# Reading a minibinder's interface with an antitoxin domain

The surface this binder covers is a helical patch with adjoining loops, where hydrophobic side chains lie beside charged ones. It belongs to an antitoxin Xre/MbcA/ParS-like toxin-binding domain-containing protein from unclassified Deltaproteobacteria.

Target sequence: METNMKRPLYSEILTATIDDEGRYDAMKLAGVLDWTQQEIAQYLDKDPSTVSRFSASLNYQQPLSELAAVIFHLLKLMDNDLRITRAWLRTPIHVFEGKSPKEKILHHDLRAVDSLLEEIESGFSV

Starting binder, 83 residues: MSFREWLEELLEALRAQMRGSPDIAPVLEEILDDLERAAREEGDKAMARIVKLLRNELKRDPRAAARGLETFLEELIEEEEEE

The predicted pose of the binder on its target:
Amino acid sequence: METNMKRPLYSEILTATIDDEGRYDAMKLAGVLDWTQQEIAQYLDKDPSTVSRFSASLNYQQPLSELAAVIFHLLKLMDNDLRITRAWLRTPIHVFEGKSPKEKILHHDLRAVDSLLEEIESGFSV
Amino acid sequence: MSFREWLEELLEALRAQMRGSPDIAPVLEEILDDLERAAREEGDKAMARIVKLLRNELKRDPRAAARGLETFLEELIEEEEEE
Repeated sequence: METNMKRPLYSEILTATIDDEGRYDAMKLAGVLDWTQQEIAQYLDKDPSTVSRFSASLNYQQPLSELAAVIFHLLKLMDNDLRITRAWLRTPIHVFEGKSPKEKILHHDLRAVDSLLEEIESGFSV
Repeated sequence: MSFREWLEELLEALRAQMRGSPDIAPVLEEILDDLERAAREEGDKAMARIVKLLRNELKRDPRAAARGLETFLEELIEEEEEE
């Protein structure tokens, strides 16, 4: 038994984002992030009902893998604390001119978030 | 007092100061000091990281840091309510 039940193992979080065939699943990744169907569909630039019905479509694998890579990098920086990770994703920050990391991702600027994580990891203050 | 209730007290204190104080920075520093102390006592590396990030925000723009801290506390309180 883990003494800190709010921090699941990294492998448990990874398994929660993929289907039985090892493909990223849009609805599972949204569940990990506590995002709505509309929000993950906005990230994919697709219709929400289509995304929910075909959530592991081959068309989604590249953008889902890119999102997952950034999210797992953030989780590692946050000691795999999913609650704090979700809260920070929704927190407006100065470098994004008052937008949150989630807002940047939903408006197709995942690279801005990835660059911020690289700066944090390297010790630059942001 | 529970962790969630303690967070709620910090949020209430922050909101009161945002309404009435022209200089929010000292209140932000006190709240961040309290969060950092609690993080250290619990070995909470994630919270320690958040405190560091918010201190950097405070150096750049105290009003932005206040809004960020307010939102972070609101979101974390909501996460602590989930079962």

All structures and outcomes here come from computation, with nothing measured in the laboratory.

The binder's third helix initially rests on target Met78, Ile84, Trp88 and Ile120, while its fourth runs past target Arg83, Arg86, Arg90 and Pro92. Every replacement is in the binder. Each mutant is made from, and compared with, the baseline: the best design so far.

## 1. Position 56

Does asparagine 56 to arginine make a stronger or weaker binder than the baseline?

Weaker, the prediction says. In helix 3, the asparagine hydrogen-bonds to target Ser125. The longer arginine finds no lasting partner, which may explain the drop.

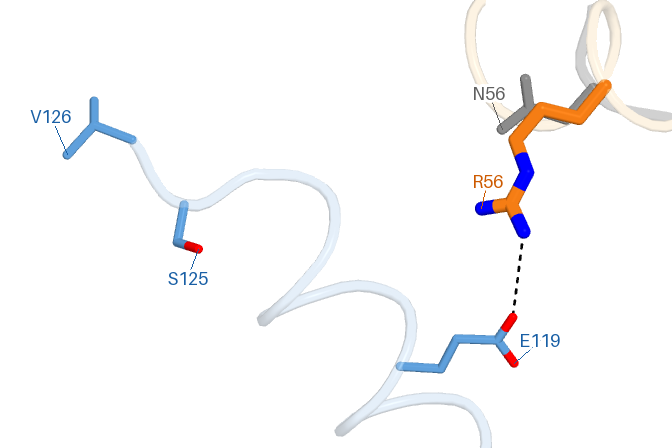
Asparagine 56 to arginine near target Glu119, Ser125 and Val126, with the old side chain gray, the new orange and target residues blue. Only one of the repeated predictions is pictured each time, with dashes for its possible hydrogen bonds; the description keeps to bonds found in a majority of the models.

## 2. Positions 49, 57 and 60

Consider arginine 49 to leucine, glutamate 57 to valine and arginine 60 to alanine. Do they raise, lower or preserve binding?

They lower predicted binding. These helix 3 positions give up target Met78, Ile120, Ile93, His94 and Val126, including two hydrogen bonds to the backbone. The binder settles differently, with its Leu49 against target Thr15, Ile18 and Asp20. No single replacement can be blamed.

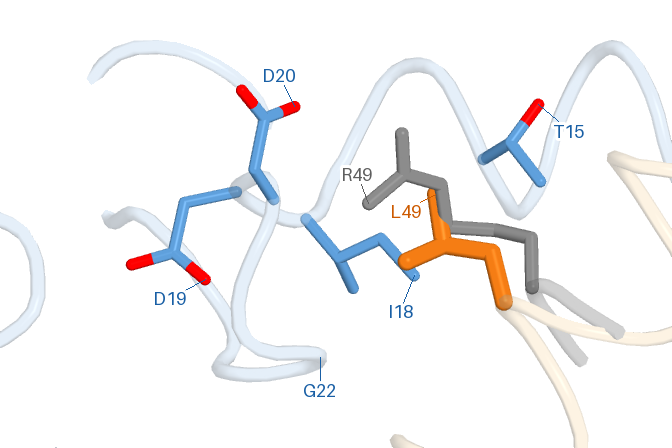
Arginine 49 to leucine near target Thr15, Ile18 and Asp20, with the old binder laid onto the new pose.

## 3. Position 57

How would you characterise the effect of glutamate 57 to glutamine?

Unfavourable: modelled binding suffers. Glutamine still lies against target Ile93 and His94 and keeps the hydrogen bond to the latter's backbone, but binder Arg60 slips off that histidine. The negative charge may help organise this corner.

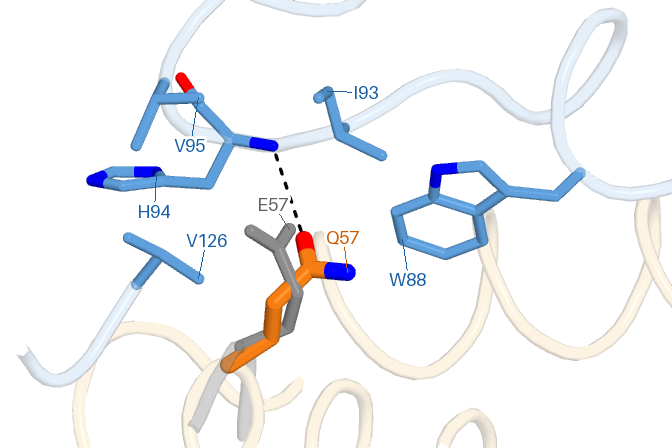
Glutamate 57 to glutamine near target Ile93, His94 and Val95.

## 4. Position 44

Is the aspartate 44 to glutamate mutant a stronger or weaker binder?

Weaker, as computed. The longer acid in this loop switches its salt bridge from target Lys6 to Arg7 and stays near the like-charged target Asp81. That exchange does not clearly explain the loss.

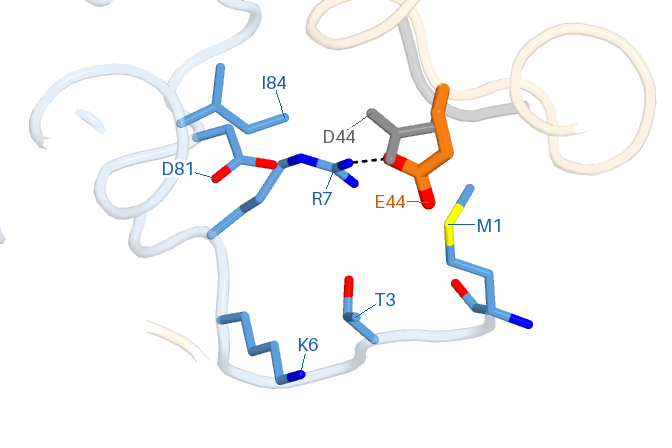
Aspartate 44 to glutamate near target Lys6, Arg7 and Asp81.

## 5. Position 61

Consider aspartate 61 to histidine. Does it raise, lower or preserve binding?

It raises predicted binding, and this mutant becomes the baseline. The loop aspartate only grazes target His94, whereas histidine both packs against it and hydrogen-bonds to it. This apparently outweighs packing lost between binder Leu53, Glu57 and Arg60 and target Trp88, Ile93 and His94, respectively.

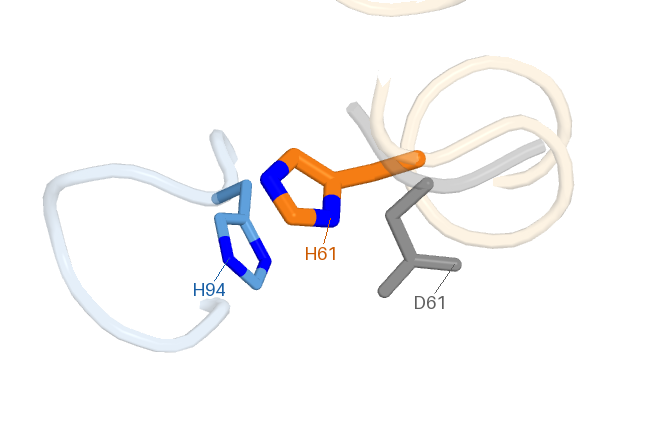
Aspartate 61 to histidine beside target His94.

## 6. Positions 43, 75 and 83

What is the effect of glycine 43 to arginine, glutamate 75 to leucine and glutamate 83 to lysine?

Unfavourable: predicted binding suffers. Loop position 43 makes no lasting contact either way. In helix 4, leucine keeps the packing on target Ala87 and Arg90 but cannot form the salt bridge to Arg90. The terminal lysine loses another, to target Arg83. Removing two acids from a basic patch plausibly costs binding.

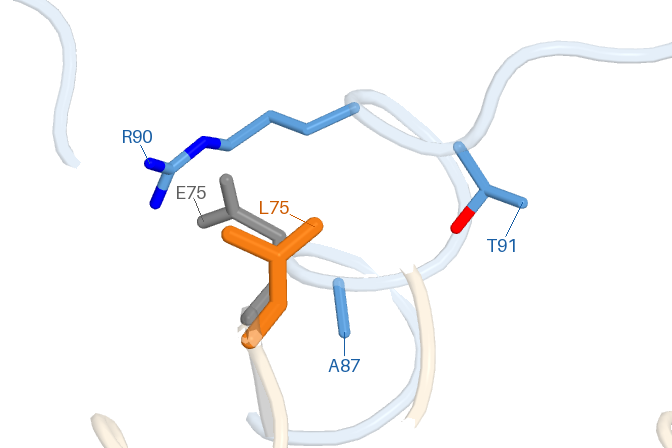
Glutamate 75 to leucine near target Ala87, Arg90 and Thr91.

## 7. Positions 44, 61 and 76

With aspartate 44 to serine, histidine 61 to serine and leucine 76 to histidine, is binding stronger or weaker?

Much weaker, by prediction. The binder adopts another pose, and none of the new side chains holds the target. Position 61 loses target His94 and position 76 loses target Arg83, though each replacement's share is unknown.

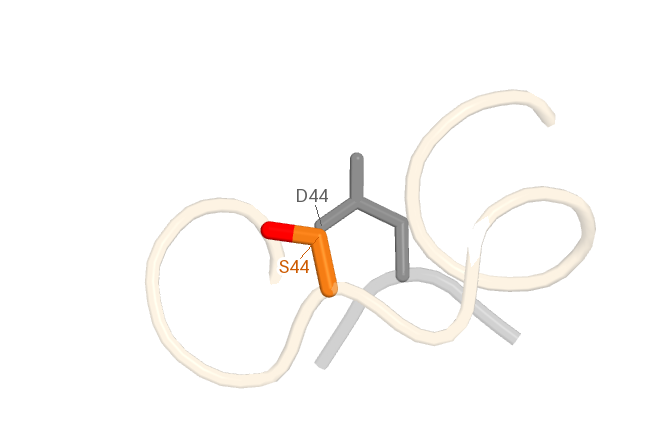
Aspartate 44 to serine, with the old binder laid onto the new pose and no target residue close enough to draw.

## 8. Positions 42, 68 and 79

Consider glutamate 42 to aspartate, glycine 68 to phenylalanine and glutamate 79 to leucine. Do they raise, lower or preserve binding?

They lower modelled binding sharply. Position 42 has little contact to lose. In helix 4, phenylalanine reaches target Trp88, Thr91, Ile93 and Val126, but leucine forfeits salt bridges to target Arg86 and Arg90. Binder Arg49 and Ile50 lose some packing, and binder Glu57 its hydrogen bond. The added bulk may displace helix 3.

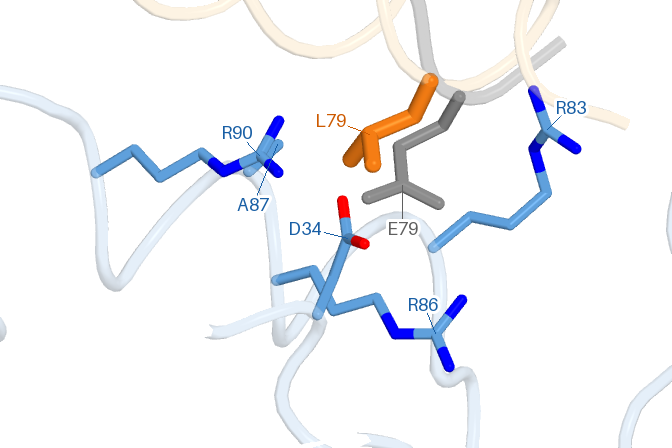
Glutamate 79 to leucine near target Arg86, Ala87 and Arg90.

## 9. Position 42

How would you characterise glutamate 42 to arginine?

Neutral: predicted binding is about unchanged. This helix 2 glutamate merely brushes target Met1. Arginine approaches the like-charged target Lys6, seemingly too peripherally to matter.

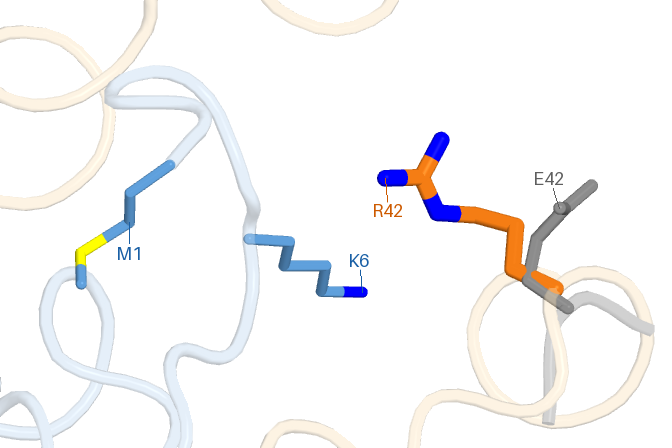
Glutamate 42 to arginine near target Met1 and Lys6.

## 10. Position 56

Does asparagine 56 to histidine make a stronger or weaker binder?

Neither: it is computed to be on par with the baseline. Histidine gives up target Ser125 but packs against Phe124 and Val126, hydrogen-bonding to the latter's backbone. Unlike arginine, it seems to make up for what it loses.

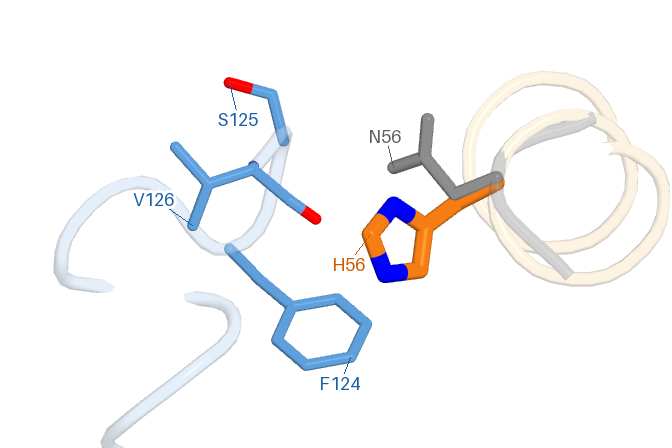
Asparagine 56 to histidine near target Phe124, Ser125 and Val126.

## 11. Positions 49, 71 and 75

Consider arginine 49 to tyrosine, threonine 71 to glutamate and glutamate 75 to threonine. Do they raise, lower or preserve binding?

They lower predicted binding greatly. Tyrosine adds target Phe124 but drops a hydrogen bond to the backbone of target Leu77. Position 75 loses its salt bridge to target Arg90, while binder Glu71 and Glu78 gain their own, and binder Glu79 stops packing on target Arg86. New contacts evidently need not compensate for old ones.

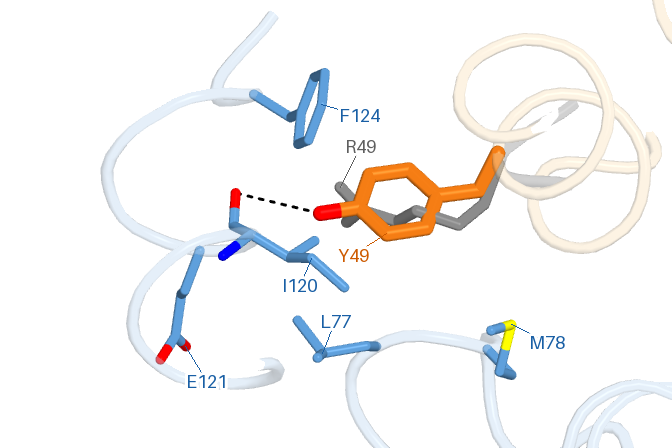
Arginine 49 to tyrosine near target Leu77, Met78, Ile120 and Phe124.

## 12. Position 67

What effect does arginine 67 to glutamine have?

Neutral: modelled binding hardly moves. Both side chains only skim target Pro92 from helix 4, so the charge appears dispensable.

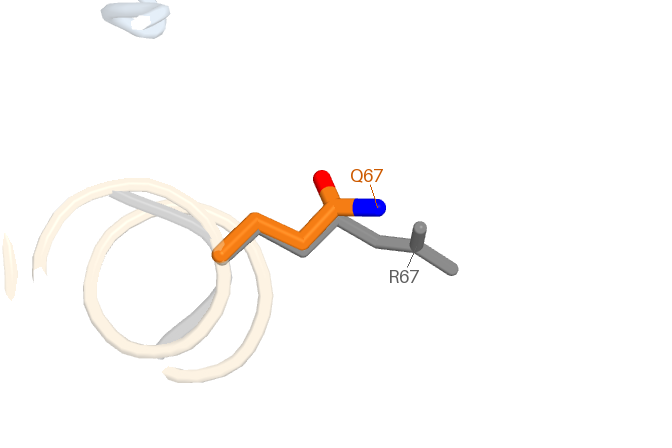
Arginine 67 to glutamine, with no target residue close enough to draw.

## 13. Position 82

Is the glutamate 82 to alanine mutant a stronger or weaker binder?

Neither, according to the prediction. At the end of helix 4, neither side chain keeps a hold on the target, and the baseline stands.

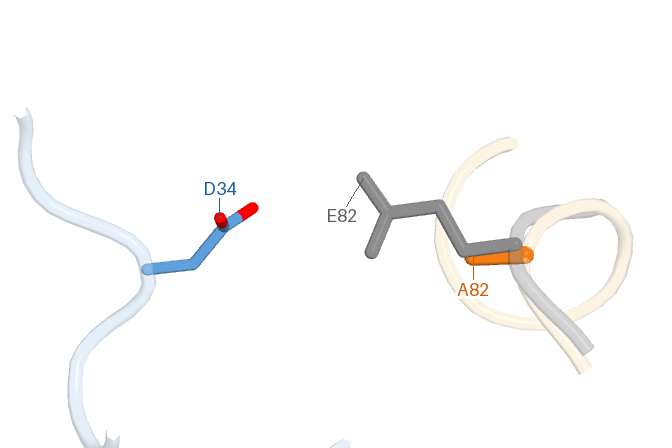
Glutamate 82 to alanine near target Asp34.

## 14. Position 67

Consider arginine 67 to lysine. Does it raise, lower or preserve binding?

It preserves predicted binding. Lysine keeps the positive charge and the same glancing contact with target Pro92, again suggesting a tolerant position.

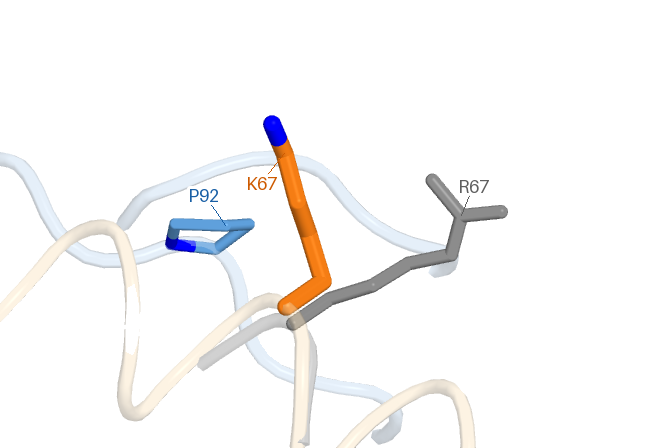
Arginine 67 to lysine near target Pro92.

## 15. Position 82

How would you characterise glutamate 82 to lysine?

Favourable: computed binding improves, and the replacement joins the baseline. Where glutamate has no steady partner, lysine forms a salt bridge with target Asp34, despite nearby target Arg86 and Arg90. Since alanine makes no difference, the gain probably comes from the new pairing rather than from removing the acid.

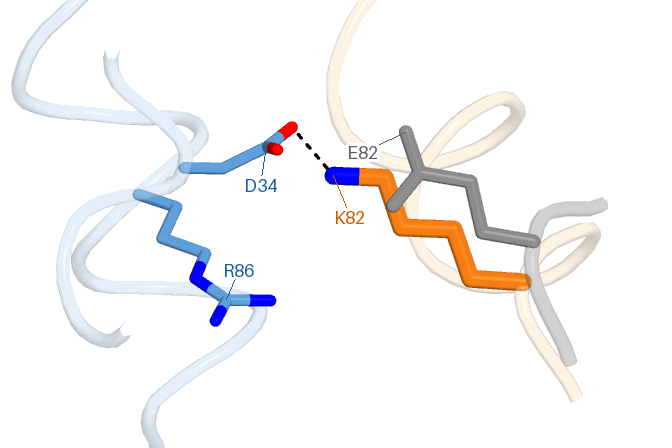
Glutamate 82 to lysine near target Asp34 and Arg86.

## 16. Positions 57, 75 and 79

With glutamate 57 to alanine, glutamate 75 to alanine and glutamate 79 to asparagine, is binding stronger or weaker?

Far weaker, as modelled. Position 57 releases target His94, as does binder Ala64, and positions 75 and 79 lose their salt bridges to target Arg86 and Arg90. Asparagine's hydrogen bond to the backbone of target Arg83, and a new bridge from binder Glu78 to target Arg90, appear insufficient.

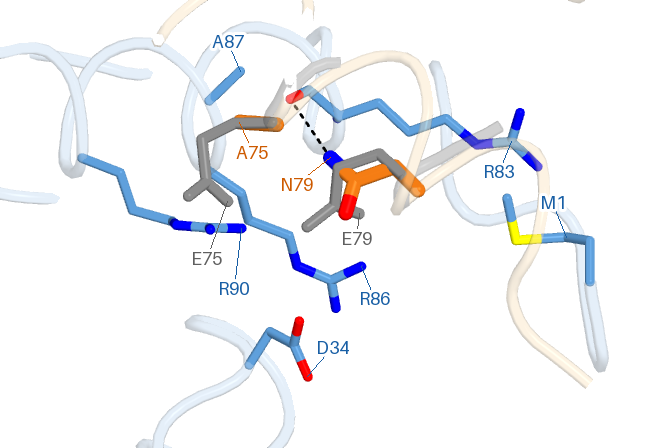
Glutamate 79 to asparagine and glutamate 75 to alanine near target Arg83, Arg86 and Arg90.

## 17. Position 61

Consider histidine 61 to arginine. Does it raise, lower or preserve binding?

It lowers predicted binding steeply. Arginine keeps both the hydrogen bond and the packing with target His94, although binder Ala64 loses that histidine. The compact ring may fit better, but the contacts hardly explain so large a fall.

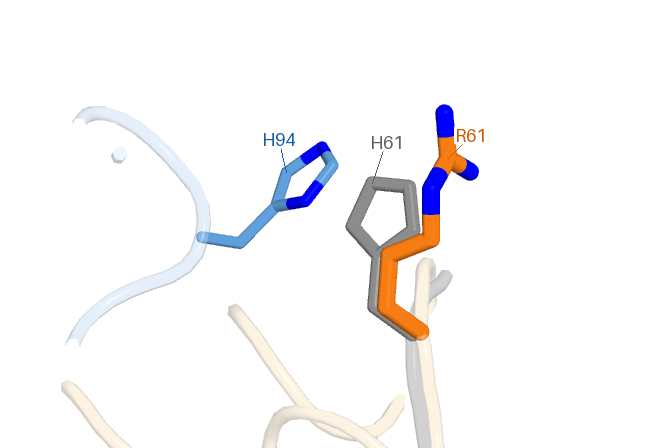
Histidine 61 to arginine beside target His94.

## 18. Positions 27, 71 and 83

What is the effect of valine 27 to lysine, threonine 71 to valine and glutamate 83 to glutamine?

Favourable: predicted binding improves, and all three enter the baseline. Position 27, in helix 2, stays off the target. Valine rests on target Pro92 as threonine does, perhaps suiting that nonpolar ring better. Glutamine trades a salt bridge with target Arg83 for faint contact with it and target Met5. The gain cannot be assigned to one replacement.

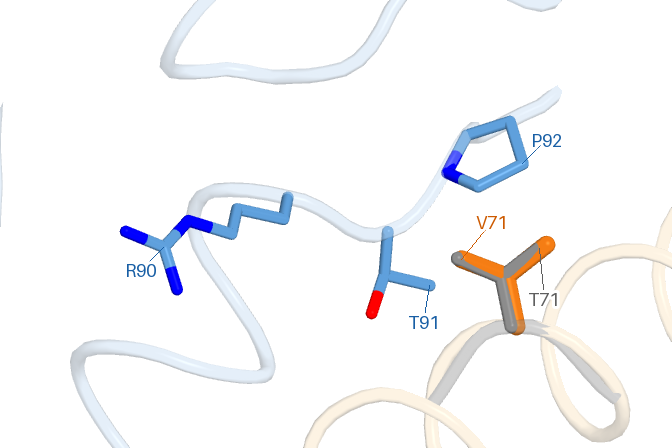
Threonine 71 to valine near target Arg90, Thr91 and Pro92.

## 19. Position 76

Does leucine 76 to phenylalanine make a stronger or weaker binder?

Neither: it is predicted to be about level with the baseline, so leucine stays. The ring keeps the packing on target Arg83 and adds target Ile84, without evident benefit.

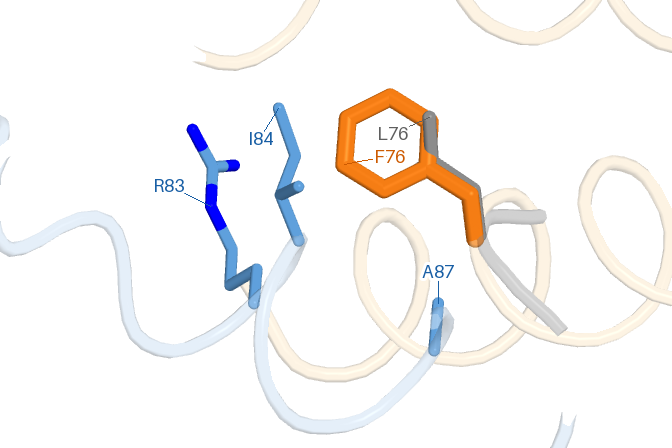
Leucine 76 to phenylalanine near target Arg83, Ile84 and Ala87.

## What this target wants

The best design is mutant 18, carrying Lys27, His61, Val71, Lys82 and Gln83. Its modelled interface is confident, and it is predicted to bind far better than the starting design.

Final binder: MSFREWLEELLEALRAQMRGSPDIAPKLEEILDDLERAAREEGDKAMARIVKLLRNELKRHPRAAARGLEVFLEELIEEEEKQ

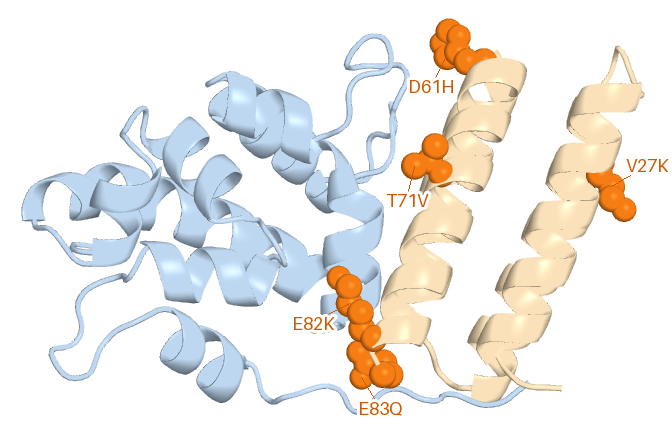
The final complex, with the target pale blue, the binder pale orange and side chains that differ from the start as orange spheres.

The predicted interface has a nonpolar centre: binder Ala46, Met47, Ile50, Leu53 and Phe72, none tested by replacement, join the stem of binder Arg49 in covering target Met78, Ile84, Ala87, Trp88 and Ile120.

Around it, the predictions favour glutamate at binder position 57 and histidine at 61 to hold target His94. They favour aspartate over glutamate at 44, and lysine at 82 to pair with target Asp34. Binder Glu75, Glu79 and Glu80 meet the target's Arg83, Arg86 and Arg90, while valine at 71 fits against target Pro92. Binder positions 42 and 67 tolerate the single replacements tried, and 76 accepts leucine or phenylalanine.

The predictions argue against arginine at 56 or 61 and against neutralising Glu57. Every mutant that replaces binder Arg49, Glu75 or Glu79 also fares worse, though always with other replacements alongside, so keeping them is the cautious choice.